The target is a bacterial DUF3791 domain-containing protein, or possibly one domain of it: MKCWSEEQKALTRTIIRNVDIVAFSFSLTGINKGCTLDHLDGRFGYIKLEDALSDCFRVYEYEHDSLQATYETLELLIEDGWKVST

The starting design is a minibinder of 73 residues: SFFKMFRRLSRRKQRMLDRIFAKFLPEHQRIVRAWRRALKSGRDYEAVVAKGNKIMDAHNRRMNAEVMAVINQ

Predicted complex (target, then binder):
């Protein structure tokens, strides 16, 4: 079974747990929906700042903002195949 | 993405952006700490989220304006 490397998983933990200023606050387009995420299967999503702060791990589809998945913990989000976009 | 764009910037612009992010980081961390405490209180969730978003949006707009000024040089 494919998975992200341990280094990619560690980076994902760090960025989301610390609510990284670049990931959650900066936007080239003027709109930052949250920290963007890539899935192993090619899906593209994001987690909102307020959800990261609340330990509410909801992933939205990027283009249409539809709820894709909800996880009880950050570890479950990572285990299901998501990582932060870099 | 920002990361890919950042890597293509000159070293001078990369340093300028790093200084801007460092300048705004203390305020960002202060907002995050206060918002996280309010969210964990479990009271008035919708109001806490709305207030936190308003405060963070204002912070983000100020930071992003400085970052974009460097990028557009």
């Amino acid at each position: 079974m494919k998975c992200w490397s341990e280094e990619q998983k560690a980076l994902t933990r760090t960025i989301i747990r610390n609510v990284d200023i670049v990931a959650f606050s900066f936007s080239l387009t003027g709109i930052n929906k949250g920290c963007t995420l890539d899935h192993l299967d090619g899906r593209f999503g994001y987690i909102k700042l307020e959800d990261a702060l609340s330990d509410c791990f909801r992933v939205y589809e990027y283009e249409h903002d539809s709820l894709q998945a909800t996880y009880e913990t950050l570890e479950l989000l990572i285990e299901d195949g998501w990582k932060v976009s870099t | 993405s920002f990361f890919k764009m950042f890597r293509r910037l000159s070293r001078r612009k990369q340093r300028m952006l790093d200084r801007i992010f460092a300048k705004f980081l203390p305020e960002h961390q202060r907002i995050v700490r206060a918002w996280r405490r309010a969210l964990k209180s479990g009271r008035d969730y919708e109001a806490v989220v709305a207030k936190g978003n308003k405060i963070m949006d204002a912070h983000n707009r100020r930071m992003n304006a400085e970052v974009m000024a460097v990028i557009n040089q």

The site has two hydrophobic patches. Target I21, V22, F26 and L28 form one, with S25 offering hydrogen bonds among them. Target V19, L49 and L53 form the other, bordered by the polar E50, D51, S54 and D55. All three helices of the binder reach the first patch, and helices 2 and 3 also cover the second. Every structure here is a prediction, and every judgment of binding is computed from it, not measured.

## Trial 1: H28K and V67F

What happens when the starting design takes H28K in helix 2 and V67F in helix 3?

Predicted binding is greatly reduced, and the binder can no longer be placed reliably on the target. H28 hydrogen-bonds to target S25 and the V19 backbone while resting on I21, and V67 touches target F26. A flexible, charged lysine may replace the ring poorly, or phenylalanine may crowd target F26, but the two effects cannot be separated. Both changes are dropped.

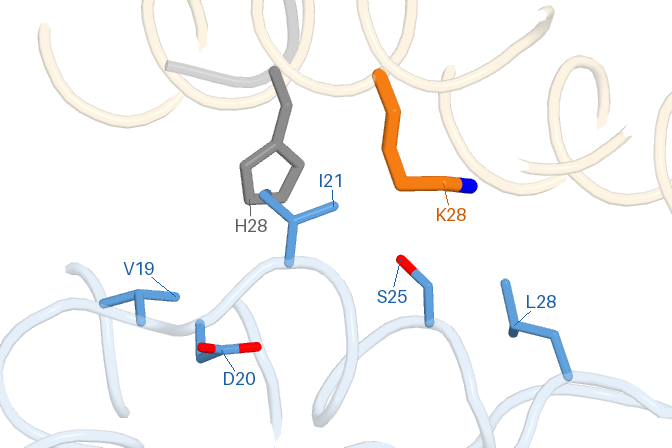
H28K is shown with target V19, D20, I21, S25 and L28, with the old side chain gray, the new one orange and the target's residues blue. These views use one predicted model apiece and draw its polar contacts as dashes; the discussion ignores those that don't recur across predictions.

## Trial 2: V32I

Does the extra carbon of V32I, in helix 2, matter?

Predicted binding is essentially unchanged. Valine touches target V19, and isoleucine also reaches L49 and L53. Elsewhere, binder M5 leaves target L28 and binder K40 loses its salt bridge to target D55, so gains and losses may cancel. V32 stays.

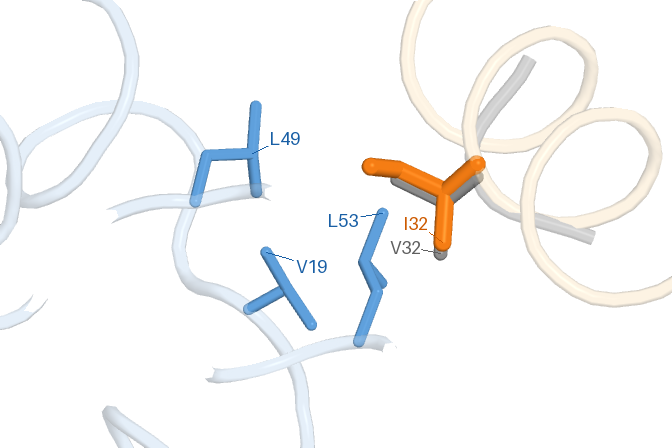
V32I is shown with target V19, L49 and L53.

## Trial 3: F2L and V32F

How does the binder fare with F2L in helix 1 and V32F in helix 2?

It underperforms in silico, and neither change is kept. L2 adds target L28 to the old contacts with V22 and F26, while F32 extends from target V19 to L49 and L53. However, binder N60 and N64 lose their hydrogen bonds to target S25, and binder L25 leaves target I21. The new packing may shift the binder at the expense of those contacts.

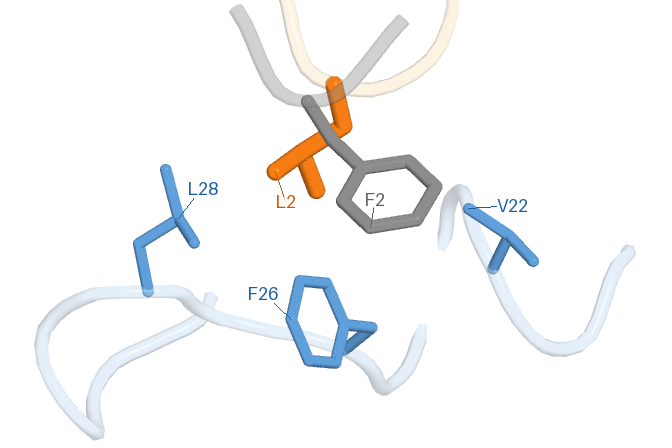
F2L appears beside target V22, F26 and L28.

## Trial 4: N60P

What does N60P do in helix 3?

It is computed to be strongly unfavorable and is discarded. Proline still touches target S25 but cannot supply asparagine's hydrogen bond to it. Lacking a backbone NH, it probably disturbs the helix too. Farther away, binder L39 and K40 lose hold of target L53 and D55, respectively.

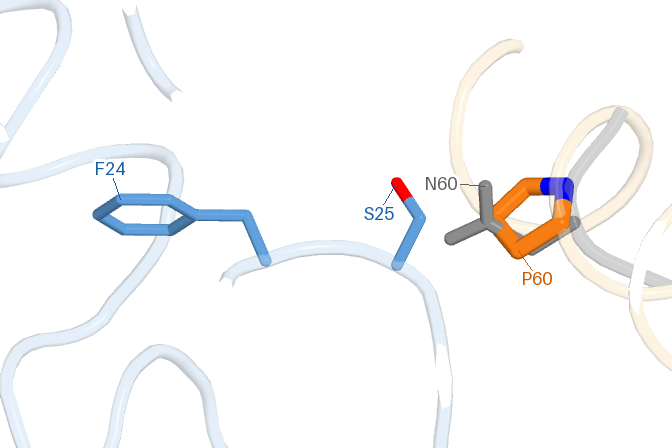
N60P is drawn with target F24 and S25.

## Trial 5: Y45R

What follows when Y45R trades a ring for a positive charge in helix 3?

Predicted binding is improved, making this the best design so far. Tyrosine only grazes target D51, S54 and R58, whereas arginine hydrogen-bonds to S54. The salt bridge from binder K40 to target D55 is lost. A flexible polar side chain may suit this largely acidic edge better than a bulky ring, though the new bond need not be the cause.

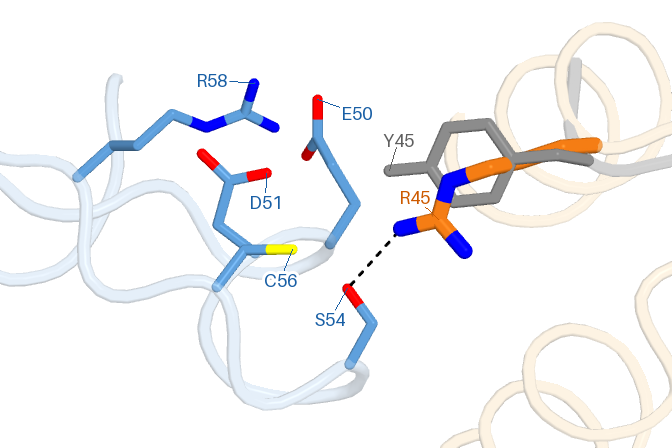
Y45R is shown with target E50, D51, S54, C56 and R58.

## Trial 6: R36H and R45I

How does this design respond to R36H in helix 2 together with R45I in helix 3?

It underperforms by a wide margin in silico. R36 lies loosely near target R17, V19 and L53, and histidine settles against L53. Isoleucine gives up the hydrogen bond to target S54 and finds no lasting partner. Removing two positive charges near an acidic surface may be costly, but neither change can be blamed alone. Both arginines stay.

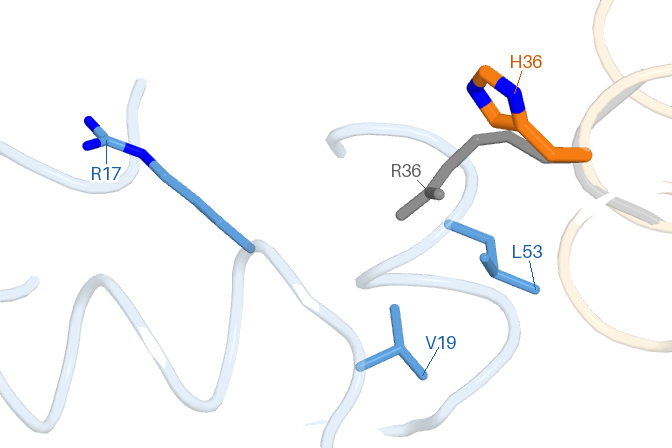
R36H appears with target R17, V19 and L53.

## Trial 7: F24M

What is the effect of F24M in the binder's helix 2?

Predicted binding is reduced, so the phenylalanine is retained. Both side chains merely brush target I21, and the contacts do not explain the result. The ring may help support the binder's own fold.

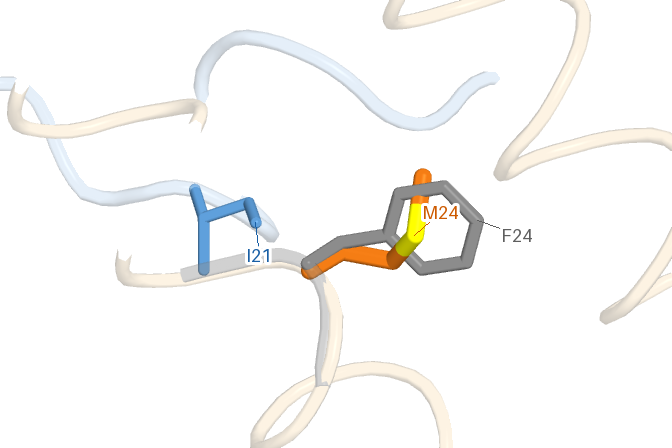
The binder's F24M change is shown beside target I21.

## Trial 8: N53D and N64T

What comes of pairing N53D with N64T, both in helix 3?

The pair is computed to be unfavorable and is not carried forward. N53 hardly meets target E50, and aspartate puts a negative charge close to that glutamate. T64 still touches target F26 but lacks asparagine's hydrogen bond to the S25 backbone, and binder M68 slips off target F26. Repulsion and the lost contacts could each contribute.

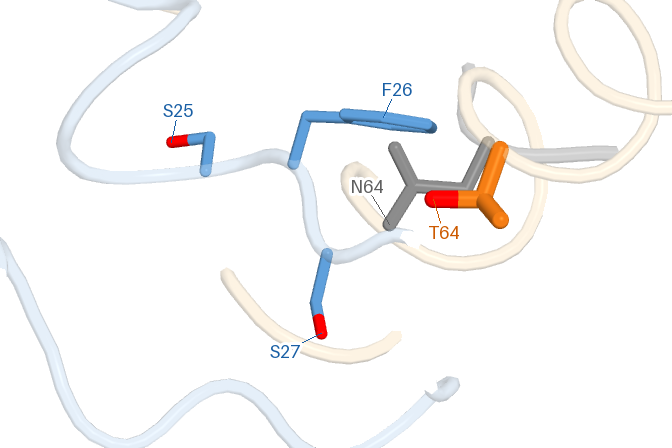
N64T is drawn with target S25, F26 and S27.

## Trial 9: F2L

What does F2L in helix 1 do on its own?

Predicted binding stays about level, and F2 remains. Leucine keeps target F26 and exchanges V22 for L28, so either hydrophobic side chain seems adequate. This points to V32F as the likelier problem in trial 3, although that design lacks Y45R.

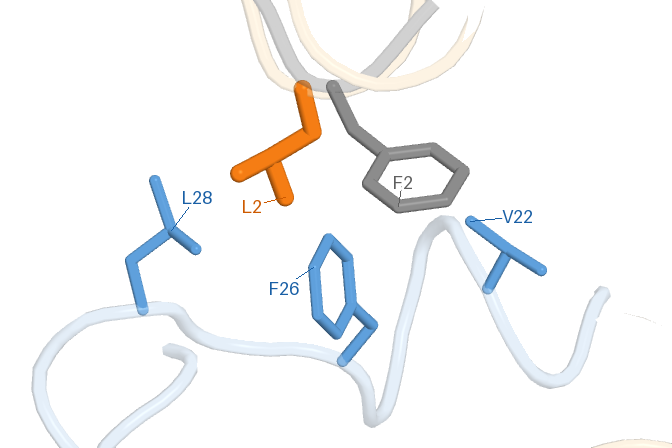
F2L is shown with target V22, F26 and L28.

## Trial 10: N60S

How does N60S in helix 3 compare with the best design so far?

It is computed to be roughly neutral and is not adopted. Like asparagine, serine both touches and hydrogen-bonds to target S25, in this case through the target's backbone. Set beside the proline result, this suggests that the position accepts different small polar residues as long as the bond and the helix survive.

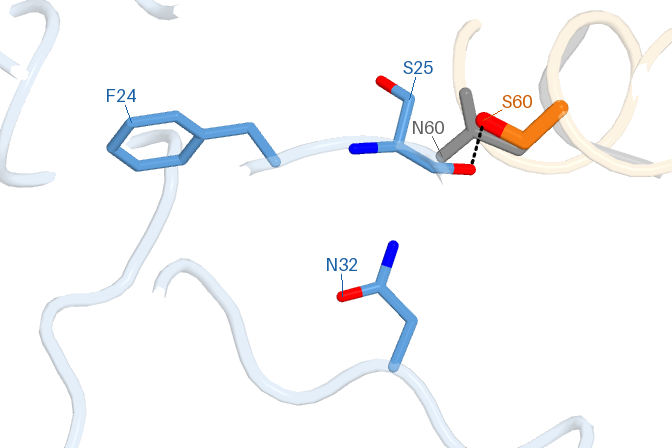
N60S appears with target F24, S25 and N32.

## Trial 11: H28Y

What happens when H28Y puts a larger ring in helix 2?

The variant outperforms the best design so far in silico and replaces it. Tyrosine preserves the hydrogen bond to the target's V19 backbone and the packing against I21, while losing histidine's bond to S25. Binder L39 also gains contact with target E50. A larger ring with a polar tip plausibly fills this spot better, which also fits trial 1, where lysine offers no ring.

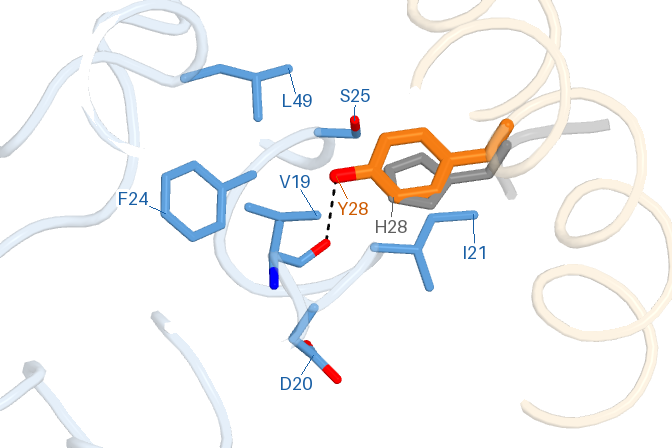
H28Y is shown among target V19, D20, I21, F24, S25 and L49.

## Trial 12: R45K

Does R45K, which keeps the charge in helix 3, make a difference?

Predicted binding is about the same, and R45 stays. In the best design so far, arginine forms a salt bridge with target D51 and a hydrogen bond with S54, but also lies near the target's positive R58. Lysine only skims target S54. The arginine's attractions may be partly offset by repulsion, leaving little to lose.

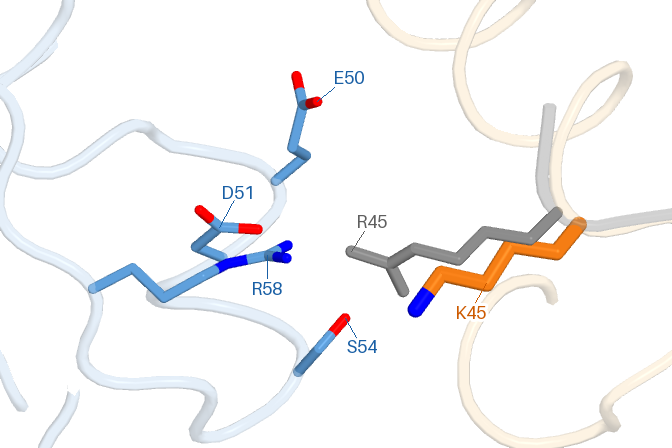
R45K is drawn with target E50, D51, S54 and R58.

## Trial 13: L25I and N60P

What results from L25I in helix 2 combined with N60P in helix 3?

The combination underperforms in silico and is set aside. Isoleucine meets target I21 as leucine does, while proline again removes the hydrogen bond to target S25. Given trial 4, proline is the likelier cause, though L25I is not tested alone.

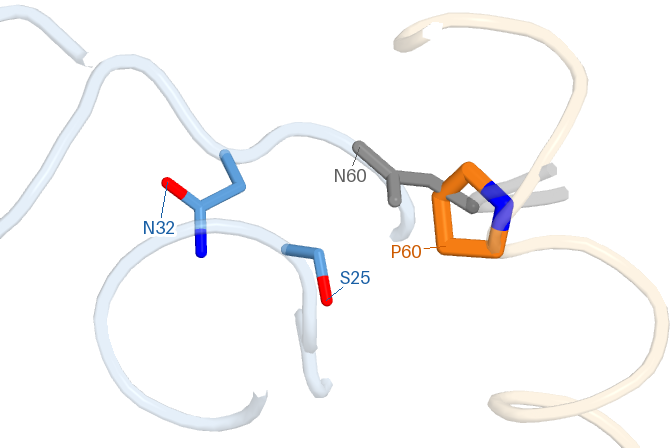
N60P appears beside target S25 and N32.

## Trial 14: L39N

What if L39N makes a hydrophobic position in helix 2 polar?

The change is computed to be about neutral. Leucine lies against target E50 and L53, whereas asparagine hydrogen-bonds to S54 and the L53 backbone. Bonds also appear from binder R36 to the target's R17 backbone and from binder N53 to target E50. Polar groups must shed water to pair up, so these bonds may only repay the lost packing. L39 is retained.

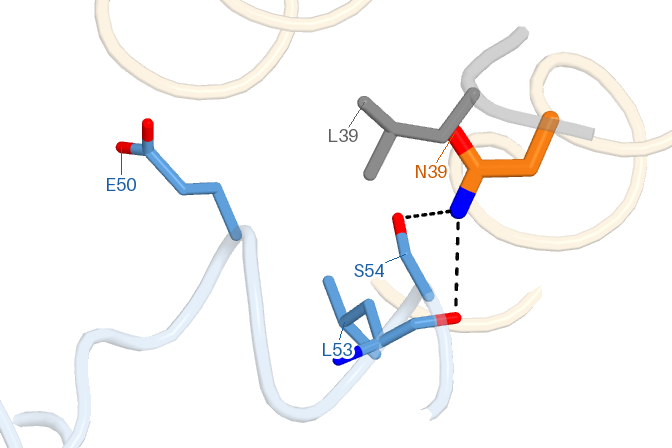
L39N is shown with target E50, L53 and S54.

## Trial 15: H59F and V67A

How do H59F and V67A, one enlarging and one shrinking a side chain in helix 3, fare together?

Predicted binding is improved, and both enter the best design so far. H59 scarcely reaches target I21, but phenylalanine packs against it. Alanine maintains valine's contact with target F26, which binder F21 now touches too. Binder S1 also gains a hydrogen bond to the target's T86 backbone, while binder F3 leaves target V22. Better burial of target I21, more room around F26, or both could account for the gain.

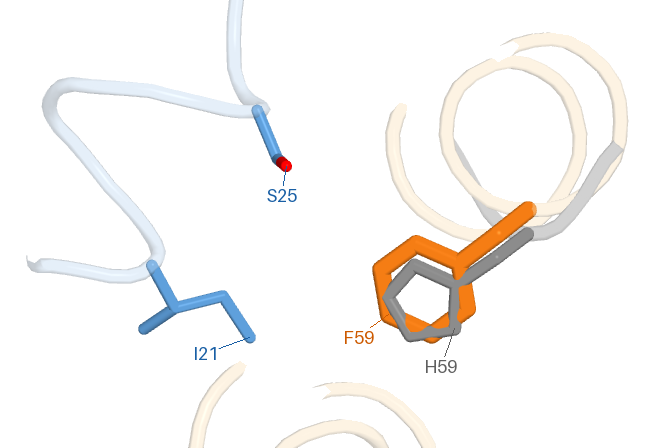
H59F is drawn with target I21 and S25.

## Trial 16: W35M

What does replacing a large ring in helix 2 through W35M do?

Predicted binding hardly moves, and W35 stays. Tryptophan covers target L49, E50 and L53, and methionine keeps just the two leucines. Covering that hydrophobic pair appears to be the position's main job, and a flexible nonpolar chain can do it.

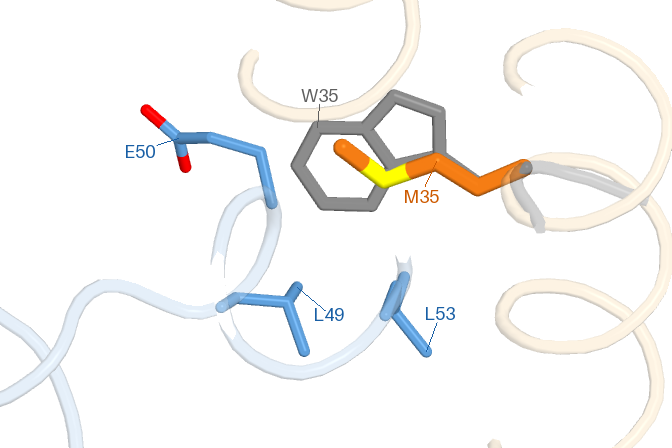
W35M appears with target L49, E50 and L53.

## Trial 17: R45S

What happens when R45S removes both length and charge in helix 3?

The variant performs about equally in silico, and R45 is kept. Serine makes no consistent contact, so the links to target D51 and S54 vanish along with the close approach to R58. Those links seem dispensable here. The gain in trial 5 may therefore owe something to removing tyrosine, and their absence alone is unlikely to explain trial 6.

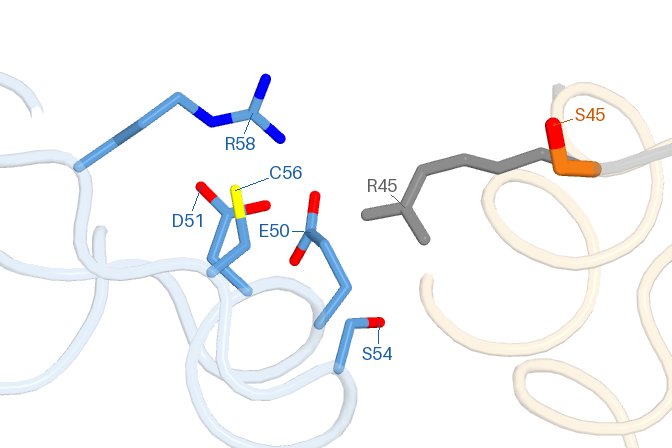
R45S is shown with target E50, D51, S54, C56 and R58.

## Trial 18: N64Y and M68W

What is the effect of adding two aromatic residues to helix 3 with N64Y and M68W?

They are computed to be unfavorable together, and neither is kept. Tyrosine preserves asparagine's hydrogen bonds to the backbone of target S25 and S27. Tryptophan holds target L28 but loses methionine's contact with F26. Binder F21 and M63 also lose target F26, and binder S1 loses its bond to target T86. The added bulk probably disrupts the cluster around target F26, though neither change is isolated.

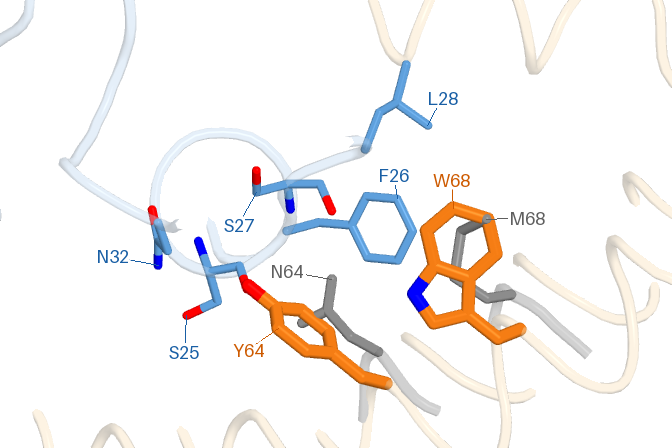
N64Y and M68W are drawn with target S25, F26, S27, L28 and N32.

## The resulting design

The best design overall carries H28Y, Y45R, H59F and V67A, and far outperforms the starting design in silico: SFFKMFRRLSRRKQRMLDRIFAKFLPEYQRIVRAWRRALKSGRDREAVVAKGNKIMDAFNRRMNAEAMAVINQ

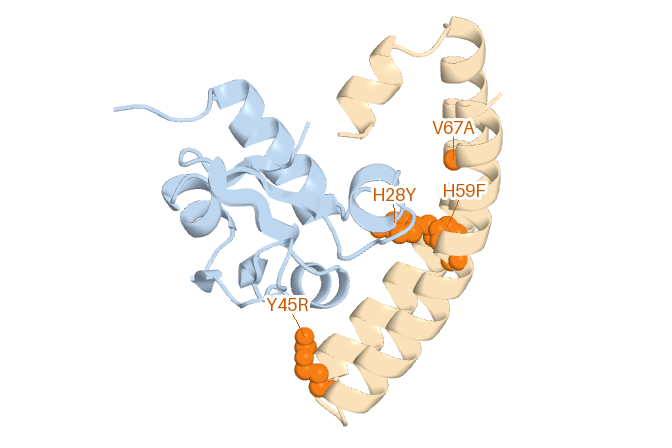
The whole final complex is shown with the target pale blue, the binder pale orange and the side chains that differ from the start as orange spheres.

The predictions favor close hydrophobic packing around target I21 and F26. Binder L25, Y28, F59 and M63 surround the first, and binder F2, F21, M63, N64, A67, M68 and I71 surround the second. Binder position 28 does best with a ring that can also hydrogen-bond to the target's V19 backbone, and phenylalanine at 59 with alanine at 67 is favored as a pair. Hydrogen bonds to target S25 come from asparagine or serine at 60 and asparagine at 64.

At the second patch, the predictions favor a sizable nonpolar residue, tryptophan or methionine, at binder position 35 over target L49 and L53. The polar edge is more permissive: leucine and asparagine both serve at 39, and at 45 arginine is preferred to tyrosine, with lysine and serine doing about as well as arginine.

The predictions argue against proline at binder position 60 and methionine at 24. With less certainty, because the changes come in pairs, they also discourage lysine at 28, phenylalanine at 32, threonine at 64, an acid facing target E50, losing the arginines at 36 and 45 together, and bulky rings at 64, 67 and 68 that may crowd target F26.